Antibody side chains at a charged helical site on the exodeoxyribonuclease 7 small subunit

A surface rich in carboxylates is costly to cover, because each buried charge needs a partner to replace the water it loses. This site on the exodeoxyribonuclease 7 small subunit from Erysipelothrix posed that problem to an antibody Fv: its helices and connecting loop mixed acidic side chains with basic ones and leucines.

Target sequence: MTKTFNFEESMARLAEIADLLEKDTLPLDDAIKLFEEGLELSKKCQLKLDEYENKVKDLVVKHQNDNNDSTN

Starting Fv: VH: QVQLQQSGPDVVRPGVSVKISCKGSGYDIDDSQNHWVKQSHAKSLEWIGVIYPSNGGTKYNQKFKGKAAITVDKSSSTAYLELARLTSEDSAIYYCASFLYYPSKIYWGQGTSVTVSS VL: DIVLTQSPATLSVTPGDSVSLSCRASQTVRRNLHWYQQKSHESPRLLIKYISTLESGIPSRFSGSGSGTDFTLSINSVETEDFGMYFCQQDKSDPVTFGAGTKLELK

Here is the predicted structure of the unmutated complex.
Amino acid sequence: MTKTFNFEESMARLAEIADLLEKDTLPLDDAIKLFEEGLELSKKCQLKLDEYENKVKDLVVKHQNDNNDSTN
Amino acid sequence: QVQLQQSGPDVVRPGVSVKISCKGSGYDIDDSQNHWVKQSHAKSLEWIGVIYPSNGGTKYNQKFKGKAAITVDKSSSTAYLELARLTSEDSAIYYCASFLYYPSKIYWGQGTSVTVSS
Amino acid sequence: DIVLTQSPATLSVTPGDSVSLSCRASQTVRRNLHWYQQKSHESPRLLIKYISTLESGIPSRFSGSGSGTDFTLSINSVETEDFGMYFCQQDKSDPVTFGAGTKLELK
Repeated sequence: MTKTFNFEESMARLAEIADLLEKDTLPLDDAIKLFEEGLELSKKCQLKLDEYENKVKDLVVKHQNDNNDSTN
Repeated sequence: QVQLQQSGPDVVRPGVSVKISCKGSGYDIDDSQNHWVKQSHAKSLEWIGVIYPSNGGTKYNQKFKGKAAITVDKSSSTAYLELARLTSEDSAIYYCASFLYYPSKIYWGQGTSVTVSS
Repeated sequence: DIVLTQSPATLSVTPGDSVSLSCRASQTVRRNLHWYQQKSHESPRLLIKYISTLESGIPSRFSGSGSGTDFTLSINSVETEDFGMYFCQQDKSDPVTFGAGTKLELK
């Protein structure tokens, strides 16, 4: 699949996978495939969250440095 | 585009068998479940069973054990429902439905009318 | 088998009315409760999956709620195209089962 990553769609798909895995009727081989998809999506979502956290951290540091530099 | 095309209507005599086809297109059959549903009245829906094309496994509603057989031909992406020893109680519309794991959607065939007439 | 009991059997309404359809399961189906619409001479059409998730292409006037054993399909401001049969369906446990349906009809 050559789909562009989308955080919100990935979170929605993770919710879908959780619902699918709760079915009593799901065969083990299919459940493993869905679980593997879920792990891959979770990893991508975590990497994106880490990226955003780093951006926020950098903005906070920049704001603090600007305040410190403006002593005159 | 995902599509399910079922075979045409059958009018048959009691005691014979019929085999209904359901040809799928636009999806990977190994990432799906193929279900069959009977509707004997405009309101009454009964699940017959499912086939998992990935491993060929099947599950049946106990009411249809010995009556229904579900198979799949992966090379033609076609699922089949065979109904044995038909009686008037088997007269109904039979639907195939394919549940795709991604994007977690279900698609229905147009239905196949089976009429058992003596 | 999990029995799904739908009520009422028939709802007679005027376009613009808002309605609620009930589905009660004989035992918990957790989140595996779905709603279908069926019009005369058509295949069932999935409206809502997993209690409250609207299927793509379904108008937002449809919504679902409930938990465990008690579920509701709501239609806000019924339109003439909404008349037909509505079924709840569970796939938590084998066999998959459907309710007997609620007929939504013009008053």

All structures were computed, and each outcome came from comparing how modelled interfaces scored, with nothing measured. Numbering is sequential along each chain; H: and L: mark the antibody's heavy and light chains, and unprefixed residues belong to the target. Each mutant was built on and compared with the working design, the best so far, which was initially the starting Fv.

(1) H:p.Tyr101Phe underperformed in silico. In CDR-H3, the tyrosine had rested against Leu26, Asp30 and Leu34, hydrogen-bonding to Asp30 and, through its backbone, to Arg13. Removing the hydroxyl may have cost the bond to Asp30, but the mutant could not be placed reliably enough to confirm this.

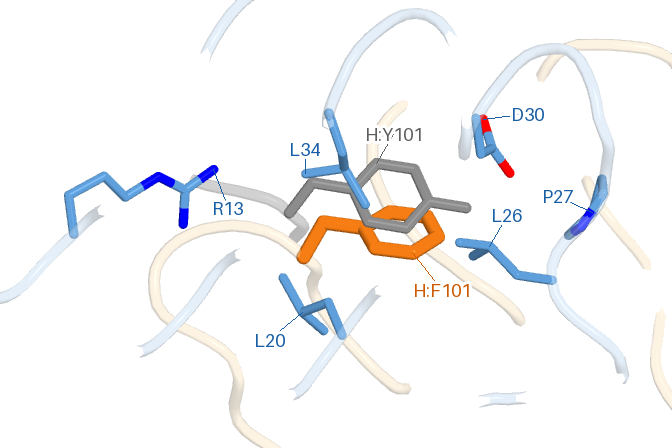
H:p.Tyr101Phe is shown with the old side chain in gray, the new in orange, and target residues including Leu26, Asp30 and Leu34 in blue. Here and below, any dashes link polar atoms that lie close in one sampled model; the text counts only contacts that most of the models share.

(2) H:p.Phe99Trp/L:p.Asp94His was about equal by the score and was not retained. The larger ring at H:99 lost the contact with Leu20, while L:His94 lay against Thr25 as the aspartate had. A new hydrogen bond from L:Asn32 to Lys23 may have offset the loss.

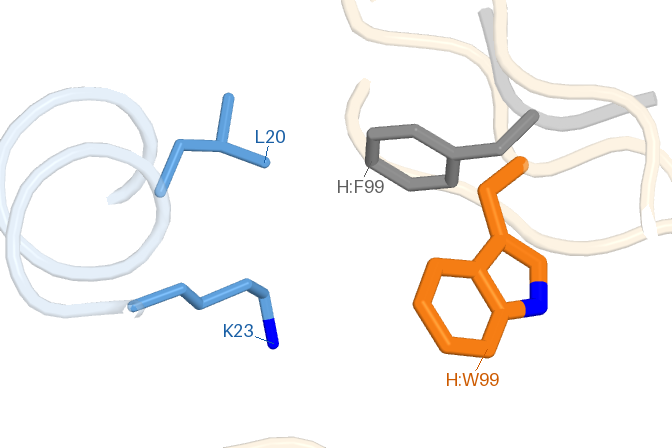
H:p.Phe99Trp is shown beside Leu20 and Lys23.

(3) H:p.Tyr101Ser left predicted binding essentially unchanged and was set aside. Serine touched only Asp30, and the antibody shifted. The salt bridge from H:Asp31 to Lys33 and the hydrogen bond from H:Ser54 to Asp30 disappeared, H:Asp31 approached the like-charged Asp30, and H:Tyr52 moved its packing from Pro27 to Thr25. These contacts did not explain why serine was tolerated when phenylalanine was not.

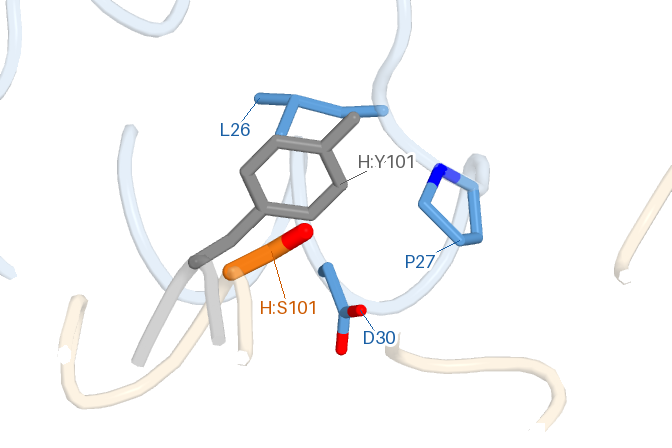
H:p.Tyr101Ser appears near Leu26, Pro27 and Asp30, with the old binder laid onto the new pose.

(4) H:p.Ser104Asp/L:p.Arg30Asn/L:p.Arg31Ile was predicted to bind more weakly. H:Ser104 had lain against Glu16, L:Arg30 had grazed Glu22, and L:Arg31 had formed a salt bridge with Asp19. No dependable complex emerged. Adding an acid and removing arginines opposite these carboxylates plausibly spoiled the charge match, although no edit was isolated.

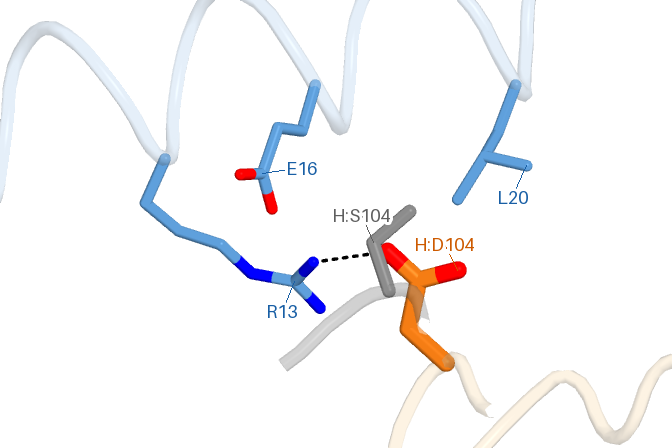
H:p.Ser104Asp is shown with Arg13, Glu16 and Leu20.

(5) H:p.Tyr101Phe/H:p.Ser104Leu/L:p.Asp94His performed comparably in silico and was not kept. H:Phe101 preserved the tyrosine's packing and backbone bond but lacked its hydrogen bond to Asp30. Both it and H:Leu104 reached Leu20, and L:His94 stayed against Thr25. The added nonpolar contact perhaps balanced the polar losses, which included the links from H:Asp31 to Lys33 and H:Ser54 to Asp30.

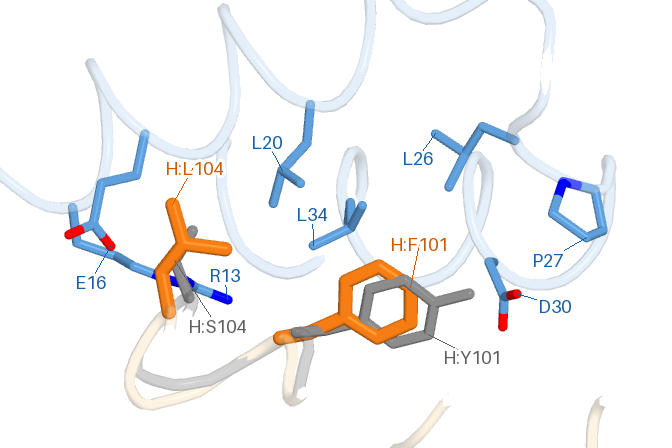
H:p.Tyr101Phe/H:p.Ser104Leu is shown among Glu16, Leu20, Leu26, Asp30 and Leu34.

(6) L:p.Asn32Lys made no appreciable difference by the score and was dropped. The CDR-L1 asparagine had only brushed Asp19, Glu22 and Lys23. Lysine hydrogen-bonded to the Asp19 backbone but formed no salt bridge, which may explain why the added charge brought little.

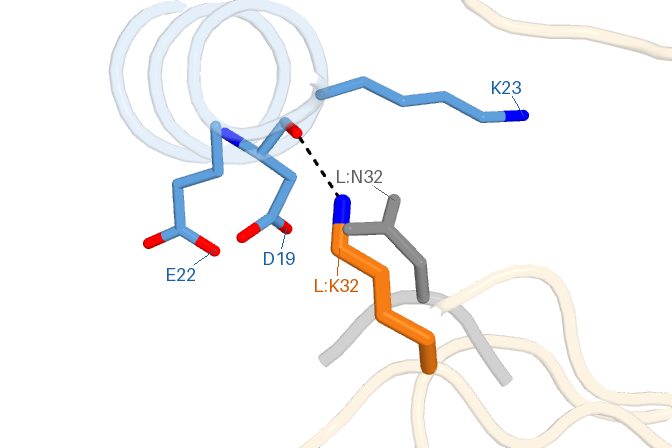
L:p.Asn32Lys is shown beside Asp19, Glu22 and Lys23.

(7) With L:p.Tyr50Met, predicted binding was much the same, and the working design stood. Methionine lay against Asp19 just as the CDR-L2 tyrosine had, suggesting that this contact did not require an aromatic ring.

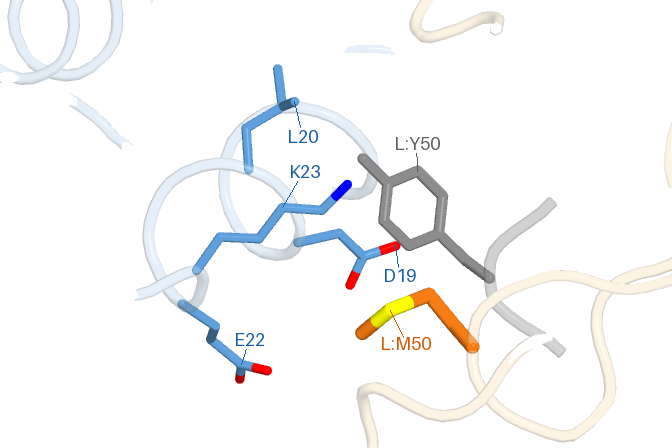
L:p.Tyr50Met appears with Asp19, Leu20, Glu22 and Lys23.

(8) H:p.Tyr52Gly/L:p.Arg31Trp was inferior by the score. In CDR-H2, H:Tyr52 had covered Pro27 and hydrogen-bonded to the Thr25 backbone, while L:Arg31 had paired with Asp19. The mutant's placement was uncertain, but glycine lacks a side chain and tryptophan lacks a charge, so either edit could have been responsible.

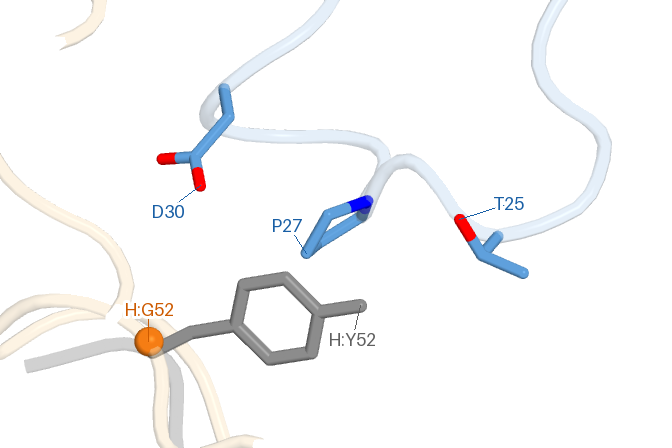
H:p.Tyr52Gly is shown near Thr25, Pro27 and Asp30, with the mutant laid onto the earlier pose.

(9) H:p.Tyr52Trp/H:p.Tyr101Trp/L:p.Arg30Lys underperformed in silico and gave no trustworthy arrangement. The tyrosines had combined packing with hydrogen bonds at Thr25 and Asp30, and bulkier indoles may have fitted poorly there. The edit at L:30, near Glu22, conserved charge but could not be ruled out as a cause.

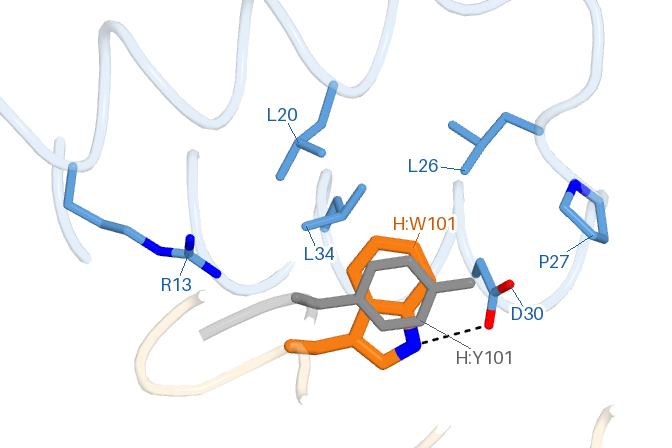
H:p.Tyr101Trp is shown among Arg13, Leu26, Asp30 and Leu34.

(10) H:p.Tyr52His/H:p.Tyr102Ile/L:p.Asp94Leu roughly tied with the working design by the score and was not adopted. Histidine preserved the Thr25 backbone bond and Pro27 packing, and L:Leu94 met Thr25. H:Ile102 largely lost the tyrosine's contact with Arg13, and H:Tyr101 left Leu34. New contacts from H:Gln33 to Thr25 and H:Phe99 to Lys23 possibly compensated.

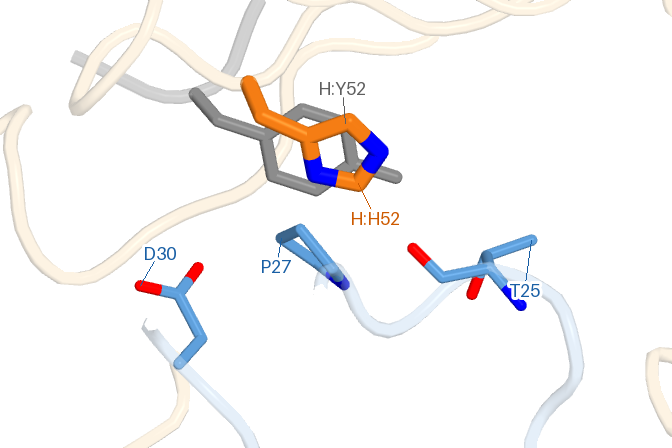
H:p.Tyr52His is shown beside Thr25, Pro27 and Asp30.

(11) H:p.Phe99Leu/H:p.Tyr102Lys was predicted to bind more tightly and became the working design. H:Leu99 leaned on Lys23, whereas phenylalanine had touched Leu20, which H:Ser104 now reached. H:Lys102 remained against Arg13, despite their like charges, and gained a salt bridge with Glu37. That pairing may have outweighed the repulsion, although its effect was not separated from the repacking.

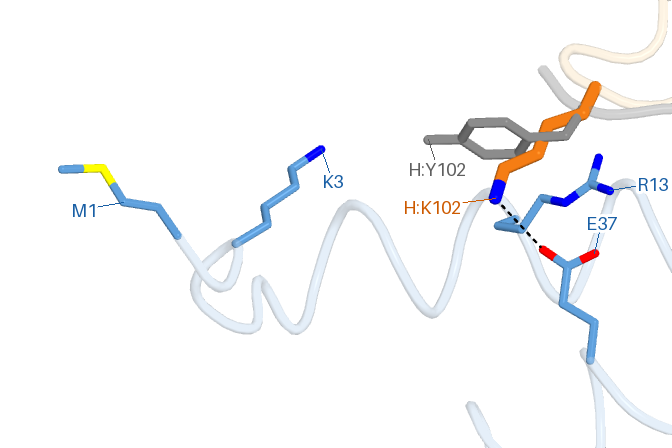
H:p.Tyr102Lys appears with Met1, Lys3, Arg13 and Glu37.

(12) H:p.Tyr52Arg/H:p.Leu99Asn/H:p.Ser104Thr was far inferior by the score. H:Tyr52 had engaged Thr25 and Pro27, H:Leu99 had met Lys23, and H:Ser104 had fitted against Glu16 and Leu20. Introducing charge, polarity and branching together may have disrupted this packing, but the model was too uncertain to show how.

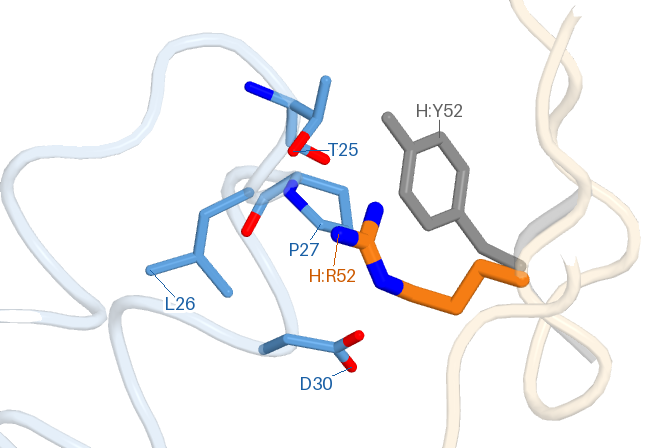
H:p.Tyr52Arg is shown near Thr25, Leu26, Pro27 and Asp30, with the mutant superposed on the earlier pose.

(13) H:p.Gly56Leu/L:p.Ser52Asn/L:p.Asp94Leu outperformed the working design in silico, and all three edits were carried forward. Neither H:56 nor L:52 held a stable target contact before or after. L:Asp94 had by now only skimmed Asp24 and Thr25, whereas leucine settled against Thr25. Lys23 also gained a hydrogen bond from L:Asn32 and packing from L:Tyr50. Removing a carboxylate near Asp24 may have helped, but mutant 10 had included the same leucine without a net gain.

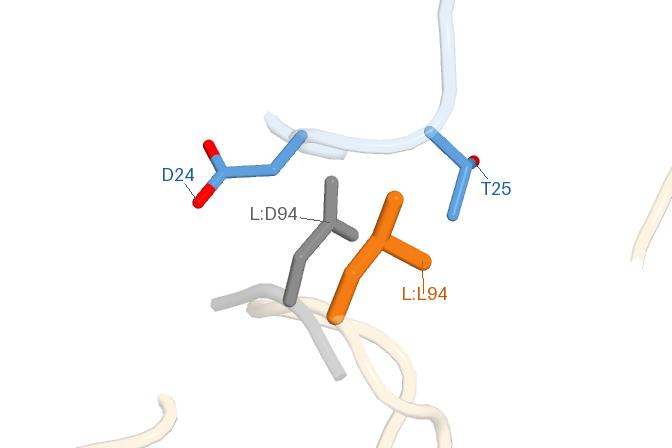
L:p.Asp94Leu is shown beside Asp24 and Thr25.

(14) H:p.Lys105Ser was superior by the score and was retained. Neither side chain steadily touched the target. Elsewhere, L:Arg31 gained packing against Asp19, and L:Asn32 replaced L:Asp91 in packing against Lys23. The benefit therefore seemed indirect, perhaps arising from a small adjustment between CDR-H3 and the light chain.

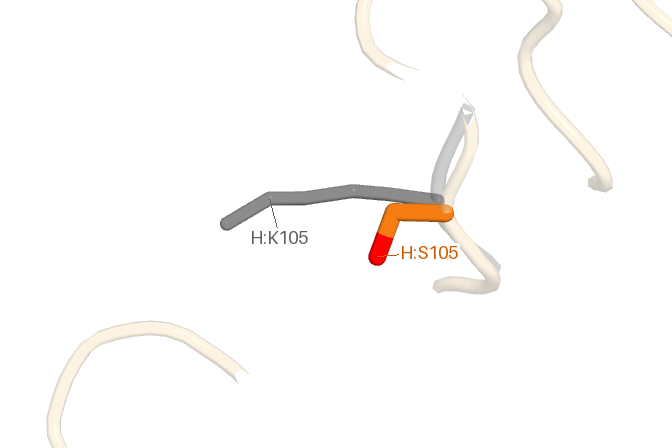
H:p.Lys105Ser is shown with no target residue close enough to be drawn.

(15) For H:p.Tyr101Thr/H:p.Pro103Ser/L:p.Arg30Asp, predicted binding was much weaker, and the edits were discarded. H:Tyr101 had spanned Leu20, Leu26, Asp30 and Leu34, H:Pro103 had grazed Glu16, and L:Arg30 had by then formed a salt bridge with Glu22. The mutant found no convincing position on the target. Lost packing, a looser loop and charge reversal opposite Glu22 were all possible causes.

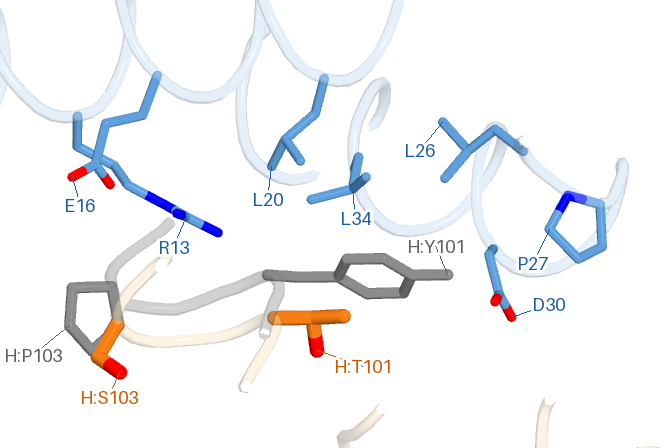
H:p.Tyr101Thr/H:p.Pro103Ser appears near Glu16, Leu20, Leu26, Asp30 and Leu34, with the mutant laid onto the earlier pose.

The best design overall was mutant 14, which carried H:p.Gly56Leu/H:p.Phe99Leu/H:p.Tyr102Lys/H:p.Lys105Ser/L:p.Ser52Asn/L:p.Asp94Leu. It far outperformed the starting Fv in silico, although its interface was predicted with only moderate confidence.

Final Fv: VH: QVQLQQSGPDVVRPGVSVKISCKGSGYDIDDSQNHWVKQSHAKSLEWIGVIYPSNLGTKYNQKFKGKAAITVDKSSSTAYLELARLTSEDSAIYYCASLLYKPSSIYWGQGTSVTVSS VL: DIVLTQSPATLSVTPGDSVSLSCRASQTVRRNLHWYQQKSHESPRLLIKYINTLESGIPSRFSGSGSGTDFTLSINSVETEDFGMYFCQQDKSLPVTFGAGTKLELK

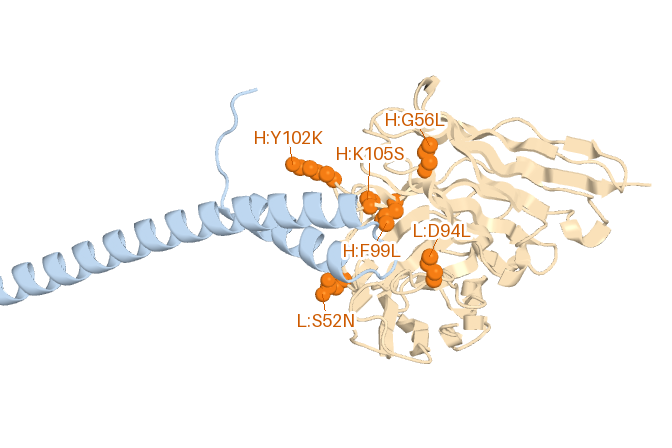
The final complex is shown with the target in pale blue, the binder in pale orange, and side chains that differ from the start as orange spheres.

On the heavy chain, the predictions favored tyrosine at H:101, covering the target's leucines while bonding to Asp30, although serine was tolerated in a shifted pose. They accepted a hydrogen-bonding ring, tyrosine or histidine, at H:52 against Thr25 and Pro27. They preferred leucine at H:99 together with lysine at H:102, facing Lys23 and Glu37 respectively, and serine over lysine at H:105, the only gain traced to a single edit.

On the light chain, the favored design matched charges: L:Arg30 with Glu22, L:Arg31 with Asp19, L:Lys92 with Asp24 and L:Asp91 with Lys23, although the last two were never varied. It also set a nonpolar leucine at L:94 against Thr25. The predictions argued against phenylalanine alone at H:101 and, on the less direct evidence of combined edits, against tryptophan or threonine there, glycine, arginine or tryptophan at H:52, an acid at H:104, and loss of the CDR-L1 positive charges opposite the target's carboxylates.